The target is a DUF4440 domain-containing protein from Rhodobacterales.

Target sequence: MTTEDTLWATEELFWTQGADSARAMTAKGAVFVFPYPVGILQGDRIWREDLVAQRWRSVEFSERCDSRERNIAVLAYRASALREGEPGYEAYCTSSYLNDDGTWLRIMHQQTPLTGSHPS

Starting nanobody, numbered sequentially along the chain: QVQLVETGGGLVQAGGSLRLSCVASGGISSIVRMGWFRQAPGKERDFVAGINVKFPITYYQDSVKGRFTISRDNAKNTVYLQMNSLKPEDTAVYYCKANFDNYPVNGNRDHVWGRGTLVTVSS

The two are predicted to dock like this:
């Protein structure tokens, strides 16, 4: 599943790649929902320097499921992410993708932290 | 402004291989995605393979996965389609496409097509 599934590979790289790379696979008008206090962001505001300065060193996905219909795919998973010098971050996540011209662009992403877990 | 030129088409026997090239020129720094599409007689133009300029993931139509490989040479502004284990049903005109932003399909004004190159696979 993971190594042969393009969308799951795309989602893992989303967590660990730099902002330019993540932005390149994201639709222009995408909507991201981050935990308080960041909240809801759309479009260019997703890529503010203060939000994208650091990337996760590693991520593991569990509890994976997806729903795929024609040109829409929704991935849902539990993320376990690590950064140097910080406690682990755990969240339930979703990402929605649109097939645009044969390639997939992220149109939505949401993180819901597990109790006591914070991304920053 | 951006122009795409495909080469490498031709006649090949089933089981054979071909390598298509798409050379981009003009304002190429604005390209965010490139891909190959094909149109068989009497059919609509279908996606074959796609590549993002800055992201290391490639995409393939299920029917070509494992047989075709898309790649890009940044220095030459060229995208390739290596087609192996060709079948008669791969016969089509192959088109290169470039997109200049990530607006979804209804923003069609932000793309360009090449002229196409014919691939014929004989049984």
């Amino acid at each position: 599943m993971t190594t042969e599934d393009t969308l799951w590979a795309t989602e893992e790289l989303f967590w660990t790649q730099g902002a330019d790379s993540a932005r390149a696979m994201t639709a222009k008008g995408a909507v991201f929902v981050f935990p308080y206090p960041v909240g809801i962001l759309q479009g260019d505001r997703i890529w503010r320097e203060d939000l994208v300065a650091q990337r996760w060193r590693s991520v593991e996905f569990s509890e994976r499921c997806d729903s795929r219909e024609r040109n829409i795919a929704v991935l849902a998973y539990r993320a376990s992410a690590l950064r140097e010098g910080e406690p682990g971050y755990e969240a339930y996540c979703t990402s929605s993708y649109l097939n645009d011209d044969g390639t997939w662009l992220r149109i939505m992403h949401q993180q819901t932290p597990l109790t006591g877990s914070h991304p920053s | 402004q951006v122009q795409l030129v495909e080469t490498g088409g031709g006649l090949v026997q089933a089981g054979g291989s071909l390598r298509l090239s798409c050379v981009a020129s003009g304002g190429i720094s604005s390209i965010v995605r490139m891909g190959w599409f094909r149109q068989a007689p009497g059919k609509e133009r279908d996606f074959v393979a796609g590549i993002n300029v800055k992201f290391p993931i490639t995409y393939y139509q299920d029917s070509v996965k494992g047989r075709f490989t898309i790649s890009r040479d940044n220095a030459k502004n060229t995208v390739y389609l290596q087609m192996n284990s060709l079948k008669p049903e791969d016969t089509a005109v192959y088109y290169c496409k470039a997109n200049f932003d990530n607006y979804p399909v209804n923003g069609n004004r932000d793309h360009v097509w090449g002229r196409g190159t014919l691939v014929t696979v004989s049984s």

All structures and binding outcomes here are predicted by computation; none is measured.

What happens when the nanobody's CDR3 takes Asn99 to Arg, Asp101 to Leu and His111 to Tyr? Predicted affinity is far lower, so the starting design remains the baseline. None of the original residues holds a steady target contact, and the variant cannot be placed reliably, so contacts leave the drop unexplained.

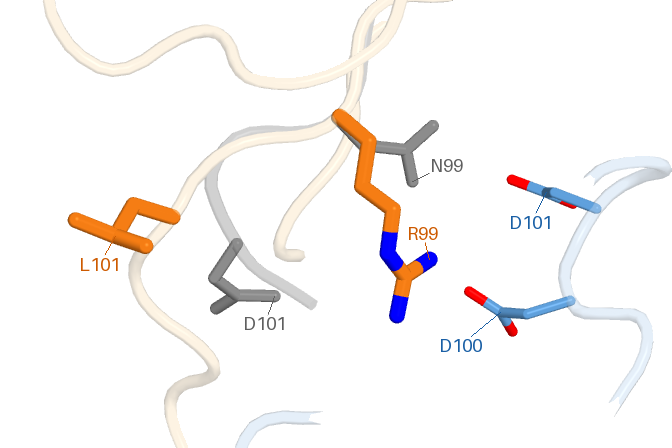
Binder Asp101 to Leu and Asn99 to Arg, overlaid on the baseline near target Asp100 and Asp101, with old side chains gray, new ones orange and target residues blue. Dashes in these pictures mark polar contacts in a single prediction; the text goes by what most predictions agree on, which may be fewer bonds.

How about Ile57 to Val in CDR2, with Asn99 to His and Asn102 to Gly in CDR3? The calculation strongly disfavors them and finds no reliable pose. In the baseline, Ile57 rests against target Leu13, while Asn102 hydrogen-bonds to the backbone of target Ala24, Thr26 and Lys28. Glycine has no side-chain amide to offer, which may contribute.

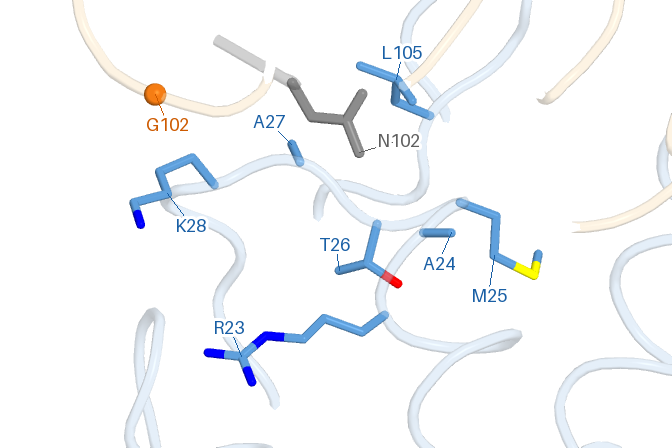
Asn102 to Gly, overlaid on the baseline beside target Ala24, Thr26 and Lys28.

What do Lys54 to Tyr, Tyr59 to Phe and Asn102 to Val do? This variant is predicted to bind much more weakly, with an uncertain pose. The baseline's Lys54 bonds through its backbone to target Ser21, and Tyr59 to the backbone of target Trp104. Phenylalanine lacks Tyr59's hydroxyl and valine lacks Asn102's amide, so lost hydrogen bonds are a plausible cause.

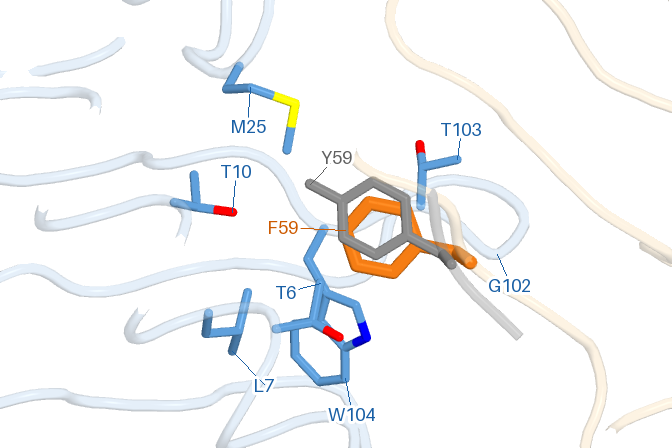
Tyr59 to Phe near target Thr6, Thr103 and Trp104.

Where do Thr58 to Tyr, Pro104 to Arg and Val105 to Lys lead? Together they are predicted to be very harmful. Thr58 only grazes target Thr6, Pro104 lies against target Leu98, and Val105 makes a backbone hydrogen bond to target Asp100. Positive charges near that aspartate look reasonable, but no credible complex emerges to show what they do.

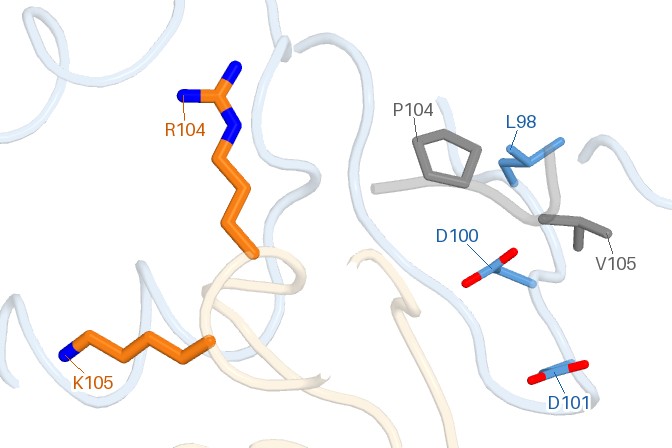
Pro104 to Arg and Val105 to Lys, overlaid on the baseline near target Leu98 and Asp100.

What about Gly50 to Val, Tyr59 to Arg and Asn99 to Phe? Predicted affinity falls steeply, and the pose is unresolved. Gly50 sits just within reach of target Thr103, where valine might crowd it. Arginine also replaces the ring that Tyr59 lays against target Thr6, Thr103 and Trp104.

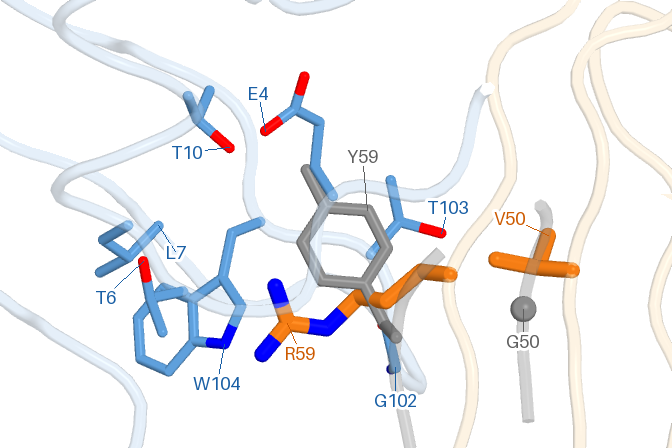
Tyr59 to Arg and Gly50 to Val, overlaid on the baseline near target Thr6, Thr103 and Trp104.

How does the binder fare with Asn52 to Phe, Asn99 to Arg and His111 to Tyr? It is predicted to bind more tightly and becomes the baseline. Position 52 in CDR2 trades a hydrogen bond to target Ala24 for packing across target Ala24, Met25, Thr103 and Leu105, a largely nonpolar patch suited to a ring. Arg99 forms salt bridges with target Asp100 and Asp101, and binder Arg109 also reaches that Asp100, while Tyr111 makes no steady contact. These gains seem to outweigh lost bonds from Tyr59 to target Trp104 and Val105 to target Asp100. The same Arg99 and Tyr111 appeared in the first trial, so their companions matter.

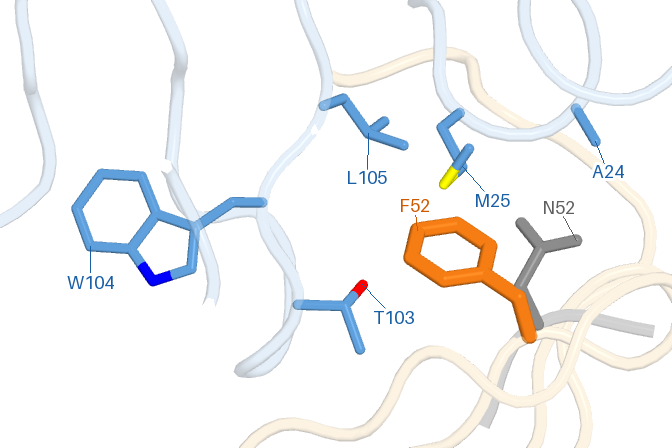
Asn52 to Phe among target Ala24, Met25, Thr103 and Leu105.

What follows from Val32 to Thr in CDR1, Phe55 to Leu and Asn102 to Tyr? The set is predicted to be deleterious and is dropped. Position 32 has no steady contact either way, and Leu55 keeps target Ser21 while adding Met25. Tyr102 still touches target Leu105 but loses the asparagine's backbone bonds, a likely cost. Arg109's salt bridge goes too.

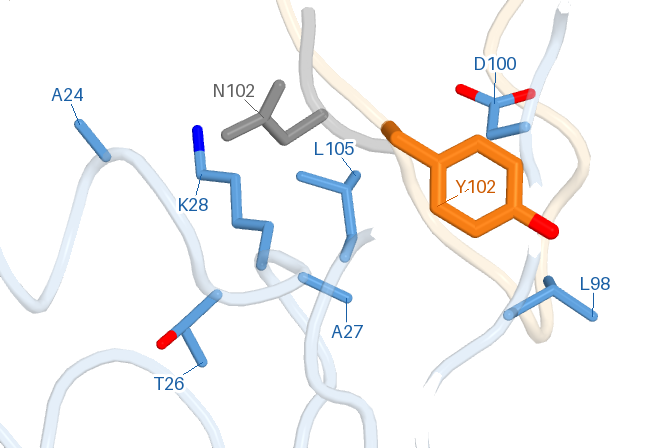
Asn102 to Tyr near target Ala24, Thr26, Lys28 and Leu105.

And Val32 to Thr alongside Lys97 to Asn and Tyr103 to Ser in CDR3? Predicted affinity is higher, and all three join the baseline. Thr32 still makes no steady contact, Asn97 gives up the lysine's salt bridge to target Asp101, and Ser103 only brushes target Lys28, where tyrosine packed. Meanwhile Arg99 exchanges its salt bridge to target Asp101 for hydrogen bonds to the backbone there and at Asp100. A better-seated Arg99 may help, but no single mutation can take the credit.

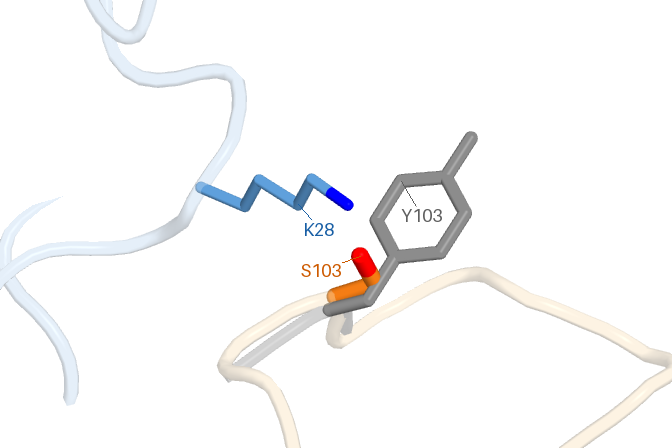
Tyr103 to Ser beside target Lys28.

What does Arg33 to Pro in CDR1 do alone? It is predicted to be severely deleterious, leaving no dependable pose. Arg33 forms a salt bridge with target Asp100, hydrogen-bonds to Thr103 and leans on Leu105. Proline has neither the charge nor the reach, and may also distort the loop.

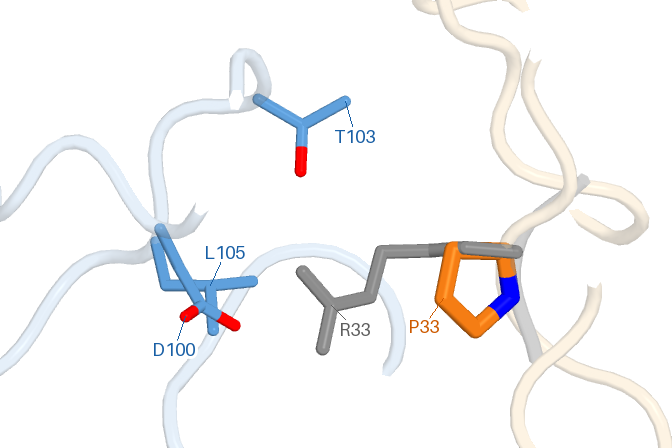
Arg33 to Pro, overlaid on the baseline near target Asp100, Thr103 and Leu105.

What about Asn102 to Tyr by itself? The calculation heavily disfavors it. Tyrosine keeps the backbone bond to target Lys28 and packs against Leu98, Asp100 and Leu105, but the hydrogen bonds to target Ala24 and Thr26 vanish, as do Arg99's backbone bonds. This site appears to need a compact polar amide more than extra packing.

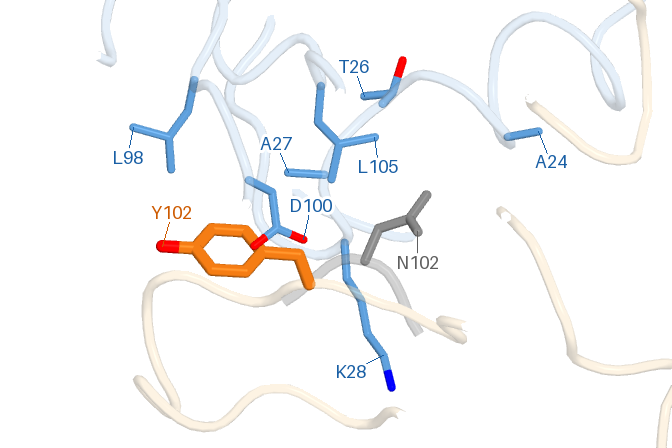
Asn102 to Tyr between target Ala24, Thr26, Leu98 and Asp100.

How do Phe52 to Met, Arg99 to Ala and Ser103 to Thr turn out? The variant is predicted to bind far more weakly. Methionine only skims the patch that the ring covered, and alanine abandons target Asp100 and Asp101. Thr103 of the binder remains peripheral, so the other two are the likelier causes.

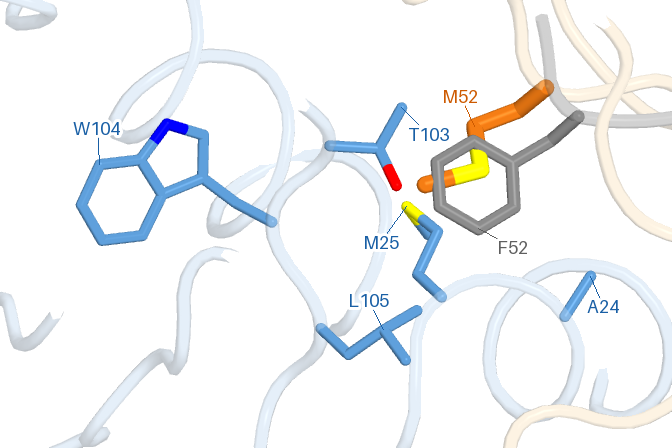
Phe52 to Met near target Ala24, Met25, Thr103 and Leu105.

What if CDR2 takes Phe55 to Tyr, Ile57 to Gly and Tyr59 to Gly? Predicted affinity is lower. Position 55 shifts from target Leu13 and Gln17 to Ser21, Ala24 and Met25. Gly57 loses target Leu13 and Met25, and Gly59 swaps the ring's packing for a backbone bond to target Gly102. That bond probably cannot repay the lost nonpolar contact.

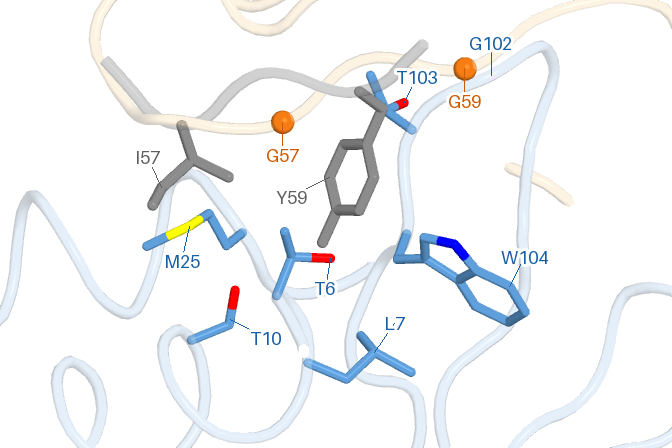
Tyr59 to Gly and Ile57 to Gly near target Thr6, Met25 and Gly102.

What comes of Pro104 to Ile? It is predicted to be neutral, and the baseline keeps proline. Isoleucine holds on to target Leu98 and Asp100 but releases Ala27 and Leu105, suggesting that proline's broader packing is dispensable.

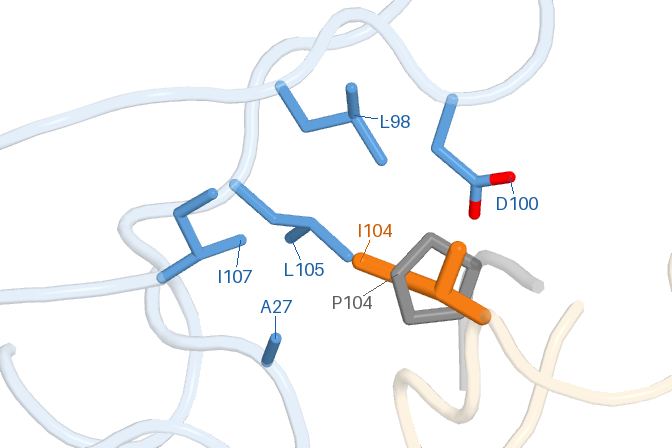
Pro104 to Ile near target Ala27, Leu98, Asp100 and Leu105.

And Pro104 to Arg? This mutation is predicted to be beneficial and enters the baseline. Of proline's contacts, arginine retains only target Leu98, so contacts do not explain the gain. Longer-range attraction to target Asp100 is conceivable, though no salt bridge appears. The fourth trial included this same mutation, showing how a combination can hide a useful change.

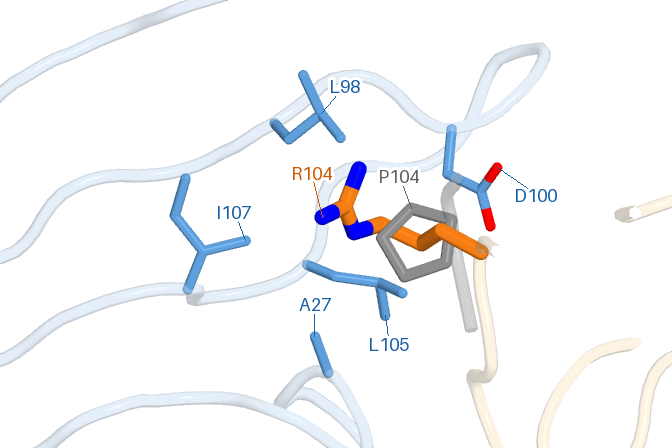
Pro104 to Arg near target Leu98 and Asp100.

What is the effect of Gly50 to Ser? The mutation is predicted to be harmful. Serine gains a hydrogen bond to target Thr103, but Arg33 loses its own bond to that residue, and framework Phe47 no longer packs against it. Even a small side chain here seems to displace more useful partners.

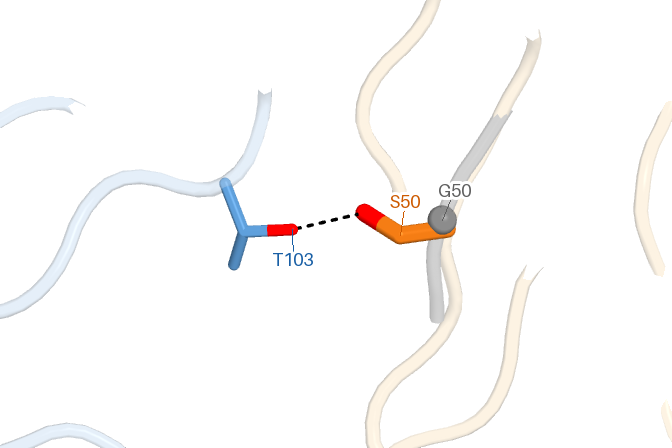
Gly50 to Ser beside target Thr103.

How do Arg33 to Gly, Phe55 to Trp and Tyr59 to Trp fare? They are strongly disfavored by the calculation, which cannot settle on a pose. Glycine removes the charge that pairs with target Asp100. The larger rings might also fit poorly at target Leu13 and Trp104, though this trial cannot separate the effects.

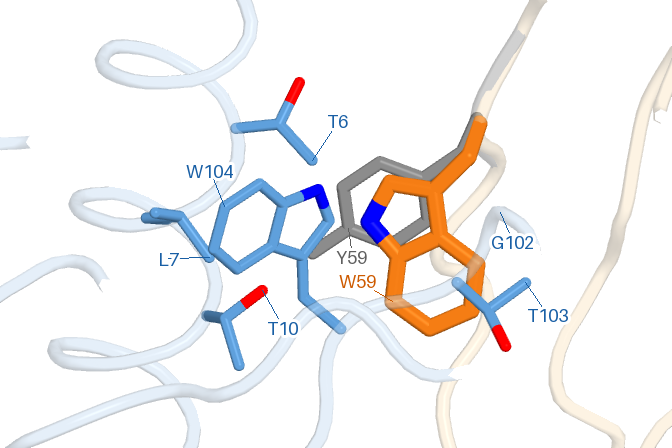
Tyr59 to Trp, overlaid on the baseline near target Thr6, Thr103 and Trp104.

What about Tyr59 to Arg, Arg99 to Phe and Arg104 to Ser? Predicted affinity is much lower, with no trustworthy complex. The variant gives up the ring against target Trp104, the hydrogen-bond donor at target Asp100 and Asp101, and the arginine beside target Leu98. Any of these losses could contribute.

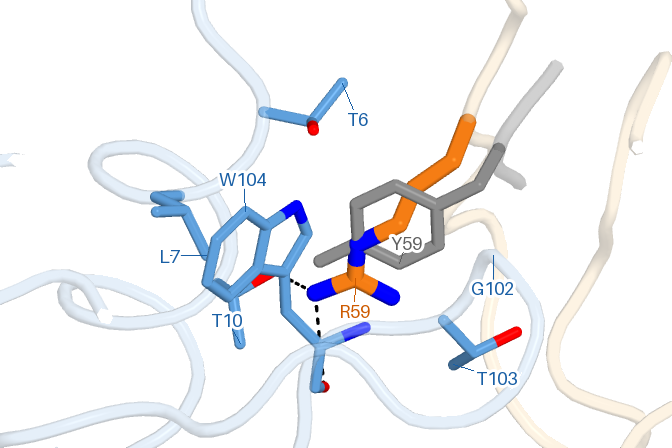
Tyr59 to Arg near target Thr6, Thr103 and Trp104.

What happens with Arg33 to Tyr, Phe52 to Gln and the binder's Asp101 to Tyr? The trio is predicted to be highly deleterious, and its placement is uncertain. The binder's Asp101 only grazes target Lys28, so suspicion falls more on the other two: tyrosine cannot replace Arg33's salt bridge, and glutamine brings a polar amide to Phe52's nonpolar patch.

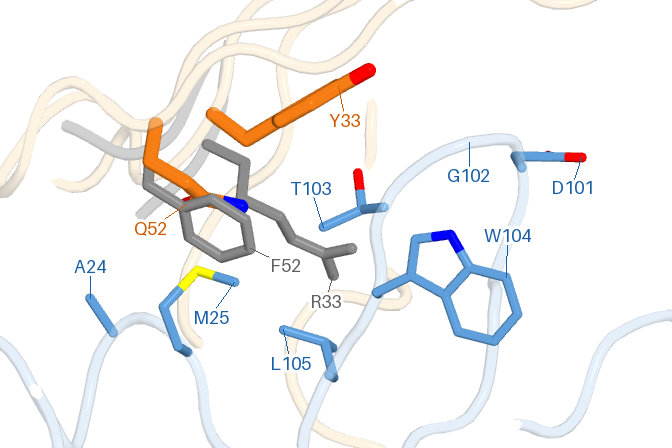
Phe52 to Gln and Arg33 to Tyr, overlaid on the baseline near target Met25, Thr103 and Leu105.

The best design overall carries Val32 to Thr, Asn52 to Phe, Lys97 to Asn, Asn99 to Arg, Tyr103 to Ser, Pro104 to Arg and His111 to Tyr. It is predicted to bind far more tightly than the start, with a confidently modelled interface.

Final sequence: QVQLVETGGGLVQAGGSLRLSCVASGGISSITRMGWFRQAPGKERDFVAGIFVKFPITYYQDSVKGRFTISRDNAKNTVYLQMNSLKPEDTAVYYCNARFDNSRVNGNRDYVWGRGTLVTVSS

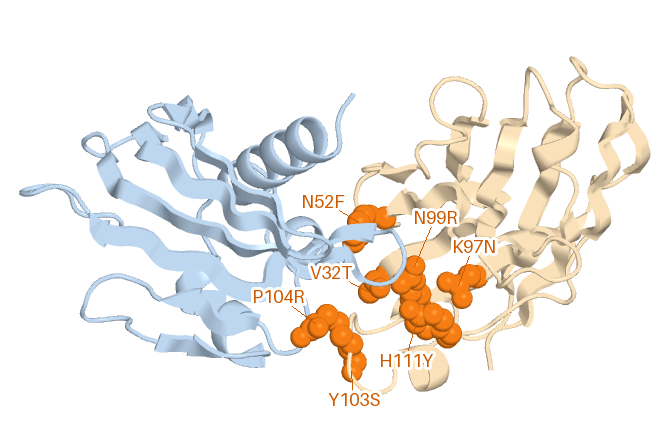
The final complex, with the target pale blue, the binder pale orange and mutated side chains as orange spheres.

What, then, does this target want? At its Asp100 and Asp101, the predictions favor positive charges and hydrogen-bond donors: binder Arg33 and Arg99, joined in the final model by Tyr111. Along the target's backbone from Ala24 to Lys28, they favor the compact amide of binder Asn102. Nonpolar side chains cover the rest, with Phe52 over target Ala24, Met25, Thr103 and Leu105, Phe55 and Ile57 at target Leu13, Tyr59 against target Thr6 and Trp104, and framework Phe37 and Phe47 at target Asp101. Arginine is preferred at binder position 104, for unclear reasons.

Single mutations argue against proline at binder position 33, tyrosine at 102 and serine at 50. Combined trials argue, less directly, against removing Arg99 or stripping the CDR2 rings. Above all, the predictions disfavor gaining a new contact at the cost of the hydrogen bonds around it.